# Designing a minibinder against VapC

The target is the tRNA(fMet)-specific endonuclease VapC from Planctomycetia.

Target sequence: MKFLLDTDICSANLKGHHAVCSRCAQYRGRLYASTVTVGELFTWALRSKAPPNRLADILAFLSEVTVLDLDWAVAWKFAEIRALLFDMGSPPPDMDLVNAATALVHGLTMVTHNTQV

Starting binder sequence: DEESDLEKILKGVDEIRKRLGIPPLGSGNILIIVNWISDDLFSITIILRDDNGKLFTIYVEYDEASEDENKIEKTLEKIEKRLKEYVERLKQ

Predicted starting complex, target first:
């Protein structure tokens, strides 16, 4: 059982949110992230307001996850899903679709963190 | 060392899908999303596509702190009921 983390999970882990941190520790070695999520985390580190240690923390976190590229298989799956959702008239953000495609191609369980009821 | 309630539920889902003839994760037809809501609370969303591309969605919440000895079994029963409905829809 392998988990694909979204950006919300990764940022919550880096901020020290207990429920997320404890589960990331529990499933160590079974955590994955897309290169799109990596790009979002690096964006967060490169903001002018970012503290100087954020990049180092992100790099340490990424050393413990397996990063999956947007390869030809993922790109095809992404296009397939996106075309279907355009035909239905309600596509979600492309970043979410890349993560969904990555999970579908690699047989991963997607993980998010949403505390809103 | 010890298998979590989430791991037990996800293994149970895999066993149920096998019995029902539903293709596995990685086949491109089933997506599982887990929301880590709080220390003791998570949700599972299972999204399946039929042959026409129409989506079928299963949602359950799970409280790890619940003292109900049958909480895993009850959760799997809810999921199995919904998966059976999905299979029946495919026959139409």
């Amino acid at each position: 059982m392998k988990f694909l983390l979204d950006t919300d999970i990764c940022s919550a882990n880096l901020k020290g949110h207990h429920a997320v941190c404890s589960r990331c520790a529990q499933y160590r070695g079974r955590l994955y992230a897309s290169t799109v999520t990596v790009g979002e985390l690096f964006t967060w580190a490169l903001r002018s307001k970012a503290p100087p240690n954020r990049l180092a923390d992100i790099l340490a976190f990424l050393s413990e996850v397996t990063v999956l590229d947007l390869d030809w298989a993922v790109a095809w799956k992404f296009a397939e899903i996106r075309a279907l959702l355009f035909d239905m008239g309600s596509p979600p953000p492309d970043m979410d679709l890349v993560n969904a495609a990555t999970a579908l191609v690699h047989g991963l369980t997607m993980v998010t963190h949403n505390t809103q009821v | 060392d010890e298998e979590s309630d989430l791991e037990k539920i996800l293994k149970g889902v895999d066993e149920i899908r096998k019995r029902l003839g539903i293709p596995p994760l990685g086949s491109g037809n089933i997506l599982i999303i887990v929301n880590w809501i709080s220390d003791d609370l998570f949700s599972i969303t299972i999204i399946l596509r039929d042959d026409n591309g129409k989506l079928f969605t299963i949602y359950v919440e799970y409280d790890e702190a619940s003292e109900d000895e049958n909480k895993i079994e009850k959760t799997l029963e809810k999921i199995e009921k919904r998966l059976k409905e999905y299979v029946e829809r495919l026959k139409q």

All structures and binding outcomes here are predictions, with no experimental measurements behind them.

## The binder's first helix and its strands

Problem: In step 1, is the binder's L6K/G26N variant predicted to bind the target more strongly than the starting design?

Solution: No, it is predicted to bind far more weakly. Binder L6 rests against target F3 and Y27, while G26 grazes target L104, V105 and G107. Neither replacement can be placed reliably. A charge beside aromatic rings or the loss of a flexible glycine could be responsible. The starting design remains the running best.

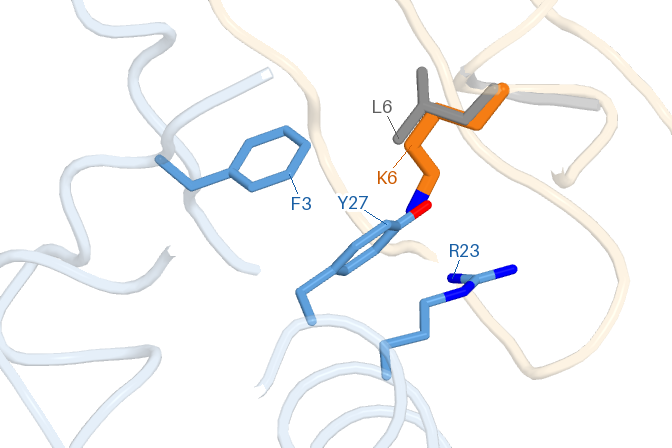
Binder L6K near target F3, R23 and Y27, with the old side chain gray, the new one orange and target residues blue. Only one of the repeated predictions is pictured each time, with dashes for its possible hydrogen bonds; the text follows the consensus of the predictions, so the two can differ.

Problem: In step 2, does K54D enhance predicted binding?

Solution: Yes, it does, and K54D joins the running best. Neither lysine nor aspartate at this third-strand position keeps in touch with the target, so the contacts do not explain the gain.

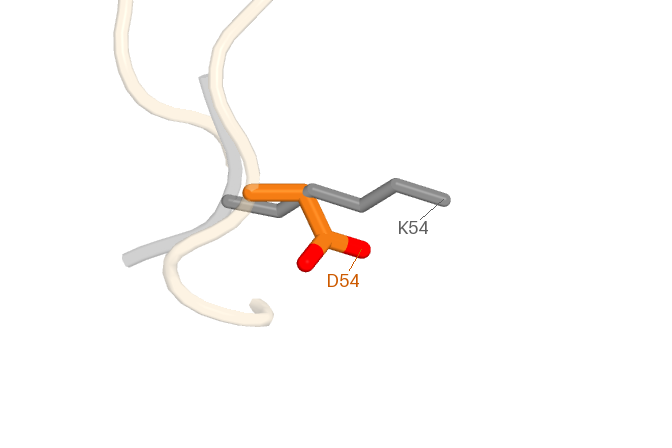
Binder K54D, with no target residue near enough to draw.

Problem: For step 3, tell me whether L31W/L41W affects predicted binding.

Solution: It seems to: predicted binding weakens sharply, and the pair is discarded. In the first strand, L31 touches target L104 and M110, but W31 keeps only L104. In the second, W41 adds a backbone hydrogen bond to target R23. Either bulky ring may fit poorly.

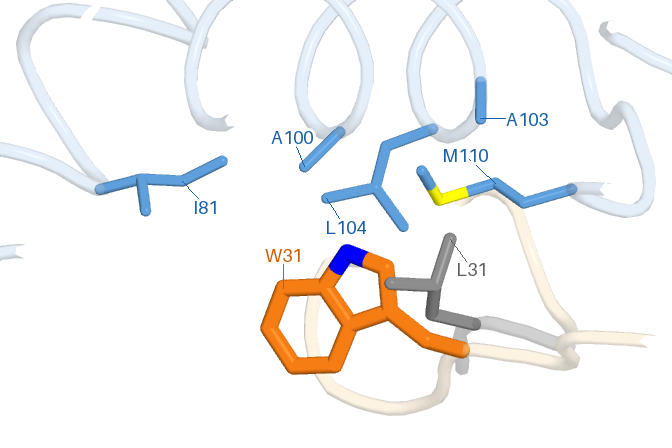
Binder L31W with target I81, A100, A103, L104 and M110.

Problem: In step 4, is the W36F variant predicted to bind more strongly?

Solution: No, it appears comparable, and W36 stays. The smaller ring gives up target I9 and Y27 but still lies against target R23 and V111, with backbone hydrogen bonds to T112 and H113. These surviving contacts seem sufficient.

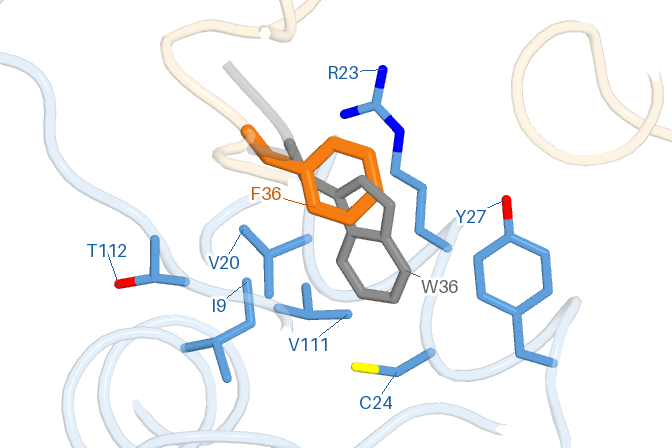
Binder W36F with target I9, V20, R23, C24, Y27, V111 and T112.

## The binder's N-terminus, loops and first strand

Problem: In step 5, does S4R/I37L enhance predicted binding?

Solution: No, it reduces predicted binding and is not kept. Near the N-terminus, R4 trades serine's hydrogen bond to target Y27 for one to Q26. In the first strand, L37 loses isoleucine's contact with target V117. Arginine may be unwelcome so near target R23, but the two mutations cannot be separated here.

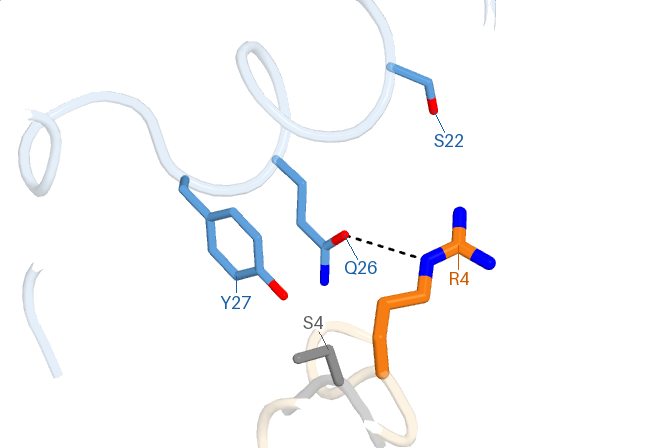
Binder S4R with target S22, Q26 and Y27.

Problem: For step 6, tell me whether L25R/I30Q/E64P affects predicted binding.

Solution: It seems to: predicted binding weakens, so the running best stands. Loop residue L25 lies against target G107, whereas R25 hydrogen-bonds to target T109 and the L108 backbone. Position 30 only brushes target L104 either way, and P64 loses the salt bridge to target R23. The new polar contacts apparently do not offset the combined cost.

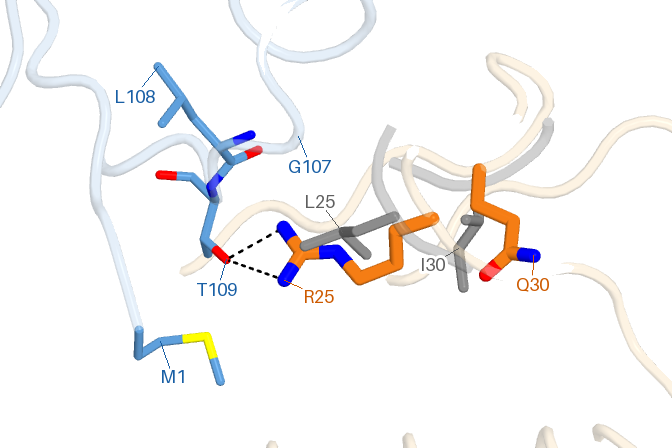
Binder L25R/I30Q with target M1, G107, L108 and T109.

Problem: In step 7, is the S4L/I32Y/I33D variant predicted to bind more strongly?

Solution: No, predicted binding is much weaker, and all three are dropped. L4 touches target Q26 and Y27 but loses the hydrogen bond. Y32 retains contact with target T109 and backbone pairing with M110. D33 puts a charge against the nonpolar M110, a plausible penalty, while binder N35 and I37 lose their contacts with target T112 and V117, respectively.

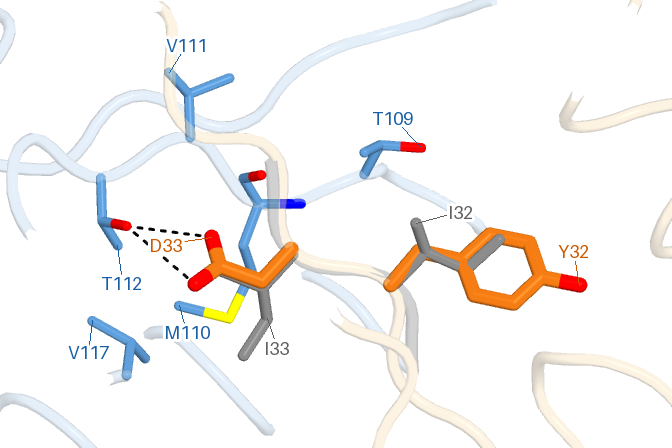
Binder I32Y/I33D with target T109, M110, V111, T112 and V117.

Problem: In step 8, does L25M/S38Q/E64D enhance predicted binding?

Solution: No, it lowers predicted binding and is set aside. M25 reaches target L108 as well as G107, Q38 keeps the backbone hydrogen bond to target R23, and D64 keeps the salt bridge to it. The contacts offer no clear explanation.

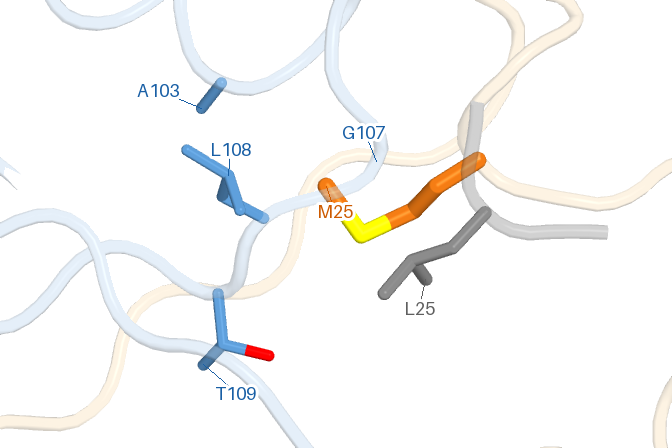
Binder L25M with target A103, G107, L108 and T109.

Problem: For step 9, tell me whether S4D/W36F affects predicted binding.

Solution: It seems to: predicted binding improves, and both mutations enter the running best. Where S4 hydrogen-bonds only to target Y27, D4 bonds to and nestles against both Q26 and Y27. F36 behaves as in step 4. Since W36F alone makes little difference, S4D probably supplies the gain, its carboxylate suiting these hydrogen-bond donors.

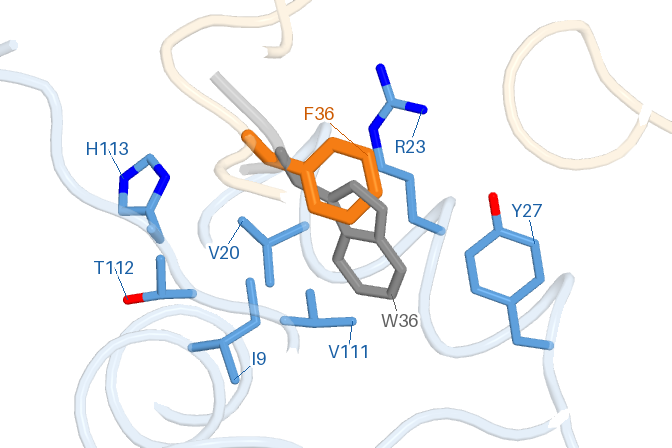
Binder W36F with target I9, V20, R23, Y27, V111, T112 and H113.

## The strand pairing and its flanks

Problem: In step 10, is the I37E variant predicted to bind more strongly?

Solution: No, it appears comparable, so I37 stays. Glutamate lets go of target V117 and only skims H113, N114 and T115. The V117 contact therefore seems to contribute little.

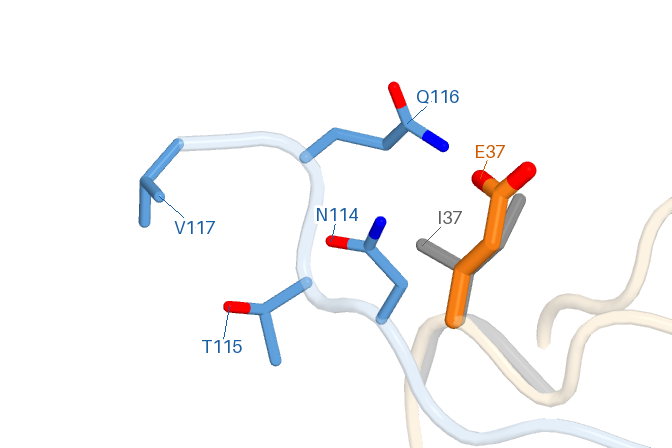
Binder I37E with target N114, T115, Q116 and V117.

Problem: In step 11, does E7D/L31E/N35K enhance predicted binding?

Solution: No, it greatly reduces predicted binding and is rejected. In the first helix, the shorter D7 keeps the salt bridge to target R30 but leaves M1 and Y27. E31 loses target M110 and sets a charge beside L104. K35 still touches target T112 but loses N114, including the hydrogen bond to its backbone. Any of these could matter.

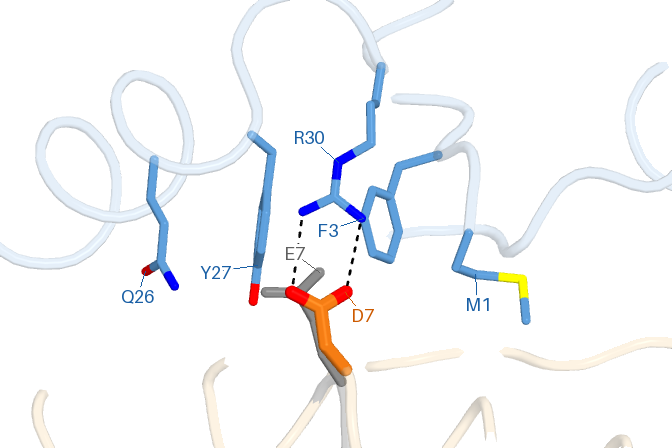
Binder E7D with target M1, F3, Q26, Y27 and R30.

Problem: For step 12, tell me whether N29R/L55I/A65S affects predicted binding.

Solution: It seems to: predicted binding improves, and all three are carried forward. Loop positions 29 and 65 form no lasting target contact before or after. In the third strand, I55 gains a nonpolar contact with target M88 that leucine lacks. This may help, although its effect is not isolated.

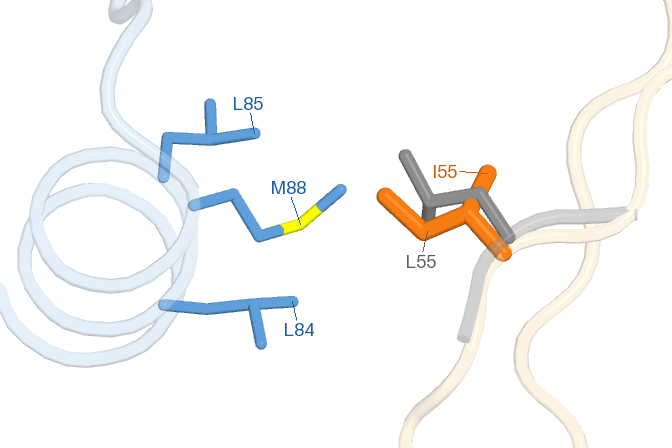
Binder L55I with target L84, L85 and M88.

Problem: In step 13, is the E64A variant predicted to bind more strongly?

Solution: No, it appears comparable, and E64 is retained. Alanine removes the salt bridge to target R23 at no evident cost. Loss of that bridge is thus unlikely to explain step 6 on its own.

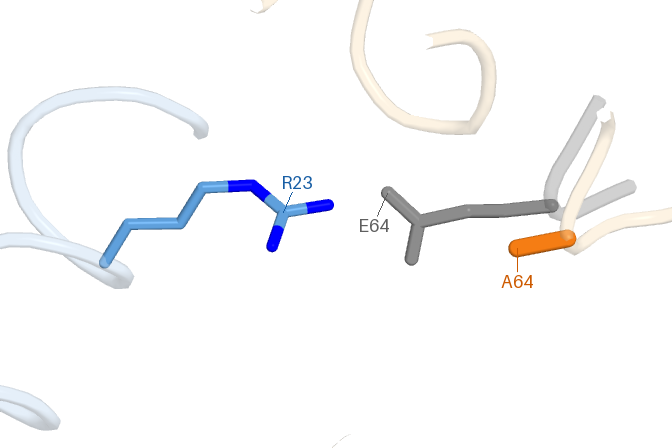
Binder E64A with target R23.

Problem: In step 14, does L10R enhance predicted binding?

Solution: No, predicted binding falls steeply, and L10 stays. Both side chains reach from the first helix to target M1, but with arginine, binder E7 loses M1 and binder I55 loses target M88. A long, charged side chain probably suits this nonpolar spot poorly and shifts the binder.

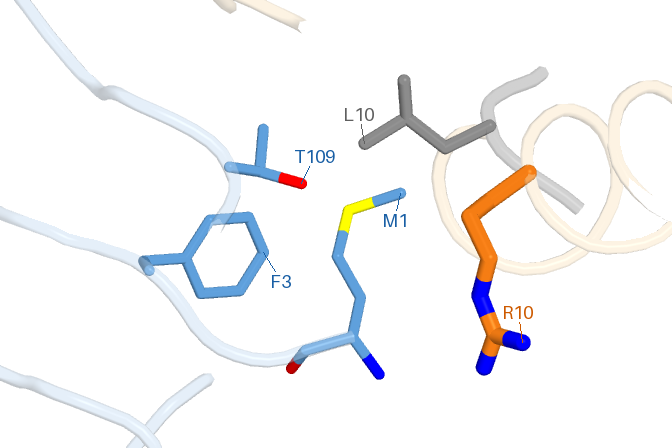
Binder L10R with target M1, F3 and T109.

## The first strand and surrounding side chains

Problem: For step 15, tell me whether E7D/F36Q/E64D affects predicted binding.

Solution: It seems to: predicted binding weakens greatly, leaving the running best unchanged. D7 keeps target Y27 and R30 but loses M1, and D64 still pairs with target R23. Q36 preserves the backbone bonds, touches target V20 and hydrogen-bonds to R23, but loses V111. Since tryptophan and phenylalanine both serve here, the missing ring is a reasonable suspect, as is E7D.

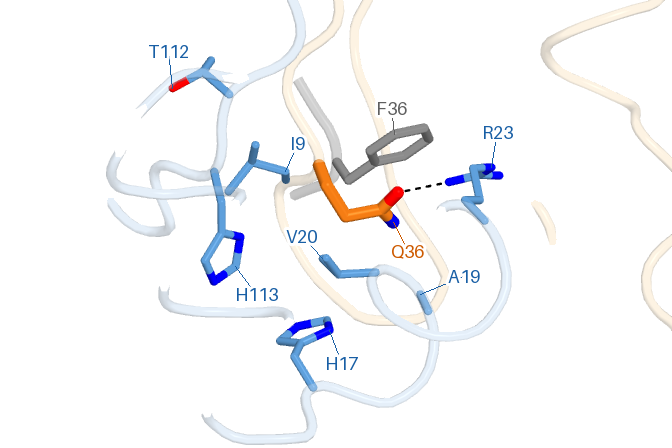
Binder F36Q with target I9, H17, A19, V20, R23, T112 and H113.

Problem: In step 16, is the S27A/V34A/N35K variant predicted to bind more strongly?

Solution: No, it is predicted to bind far more weakly and is not adopted. A27 loses a glancing contact with target L104. A34 keeps its backbone bonds to target M110 and T112, though alanine favors strands less than valine does. K35 touches target T112 and N114 but again lacks asparagine's hydrogen bond. A less secure strand pairing could explain the drop.

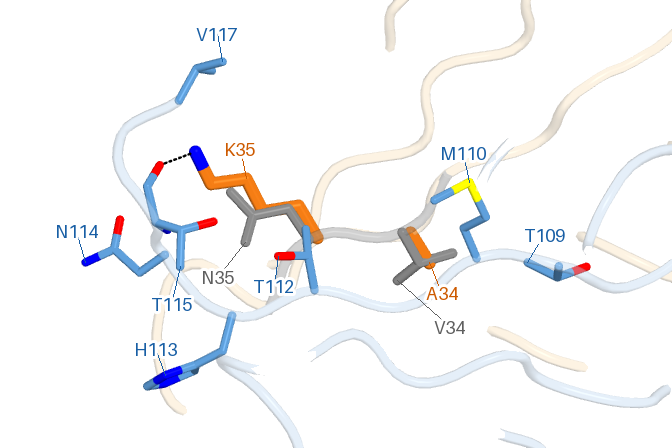
Binder V34A/N35K with target T109, M110, T112, H113, N114, T115 and V117.

Problem: In step 17, does I33L/F42E enhance predicted binding?

Solution: No, it strongly reduces predicted binding and is discarded. L33 touches target T112 as well as M110, but binder N35 loses its hold on target T112 and N114. In the second strand, E42 gives up phenylalanine's faint contact with target R23. Leucine may displace N35, or glutamate may unsettle the binder's fold.

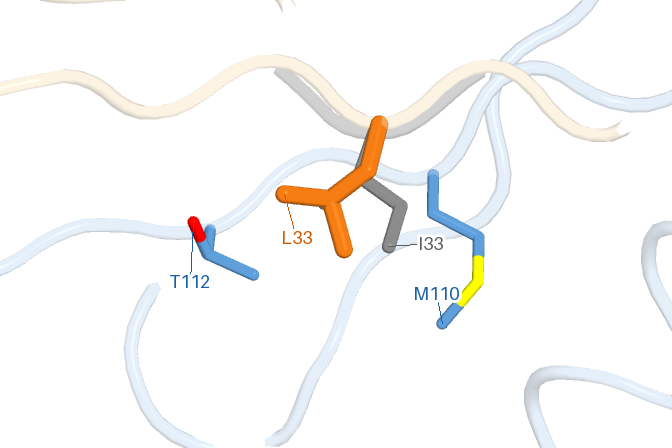
Binder I33L with target M110 and T112.

Problem: For step 18, tell me whether L25V affects predicted binding.

Solution: It seems to: predicted binding weakens, so L25 stays. Valine still meets target G107, leaving the contacts uninformative. The variants with arginine and methionine here also fare worse, albeit with other mutations, which suggests that leucine's particular shape matters.

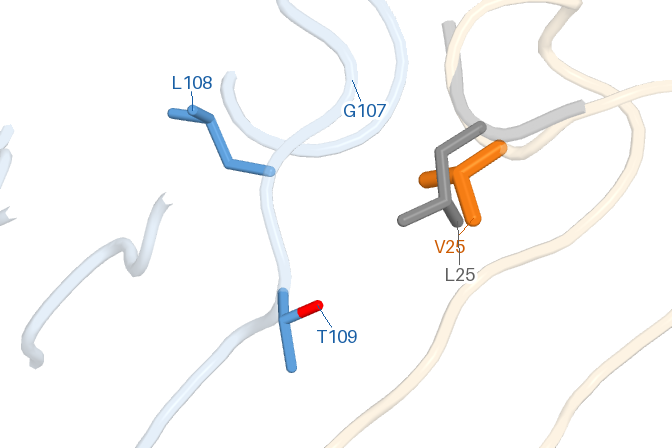
Binder L25V with target G107, L108 and T109.

Problem: In step 19, is the L6F/N35S/G53R variant predicted to bind more strongly?

Solution: No, it is predicted to bind more weakly and is not kept. L6 by now only grazes target Y27, whereas F6 meets F3, R23 and Y27. Unlike glycine, R53 leans on target L84 and forms a salt bridge with D87. However, S35 largely withdraws from target T112 and N114, and binder D4 loses target Y27. These losses may outweigh the additions.

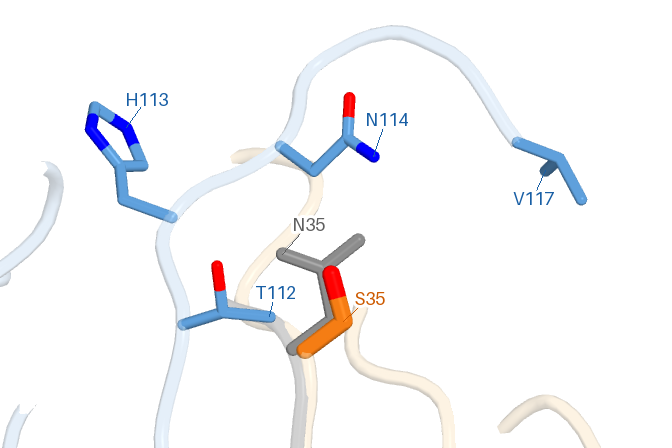
Binder N35S with target T112, H113, N114 and V117.

## What the target asks of a binder

The best design overall comes from step 12. It carries S4D/N29R/W36F/K54D/L55I/A65S and is predicted to bind far better than the starting design, with a confidently modelled interface.

Final binder sequence: DEEDDLEKILKGVDEIRKRLGIPPLGSGRILIIVNFISDDLFSITIILRDDNGDIFTIYVEYDESSEDENKIEKTLEKIEKRLKEYVERLKQ

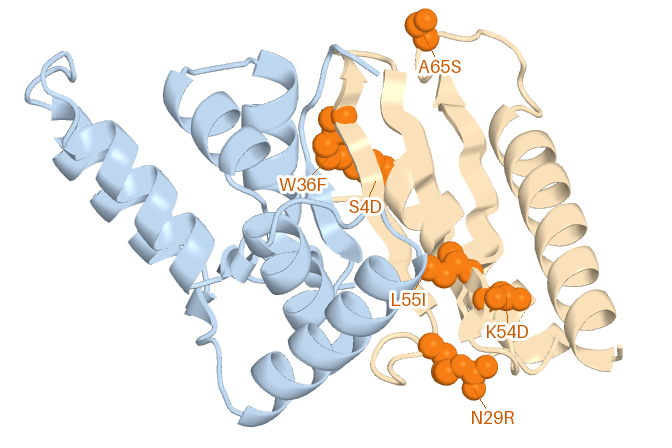
The final complex, with the target pale blue, the binder pale orange and side chains that differ from the start as orange spheres.

The predictions favor a binder strand whose residues 32, 34 and 36 pair through their backbones with target M110 and T112. Along it, they favor nonpolar L31 and I33 against target M110, valine at 34, asparagine at 35 to hydrogen-bond to the target N114 backbone, and an aromatic ring at 36 against target R23 and V111. Support for positions 31 to 35 comes from combined mutations, so their individual importance is uncertain.

Around the strand, the predictions favor leucine at 10 against target M1 and at 25 against target G107. The best design also has aspartate at 4, which ends up engaging target Y27 and R23, glutamate at 7 reaching target M1, Y27 and R30, and isoleucine at 55 against target M88. Aspartate is preferred to lysine at 54 for reasons the contacts do not reveal, while positions 37 and 64 tolerate losing their contacts.

The predictions argue against placing charges at the nonpolar positions 10, 31 and 33, enlarging 31 to tryptophan, or adding peripheral contacts at the expense of N35 and the paired strand.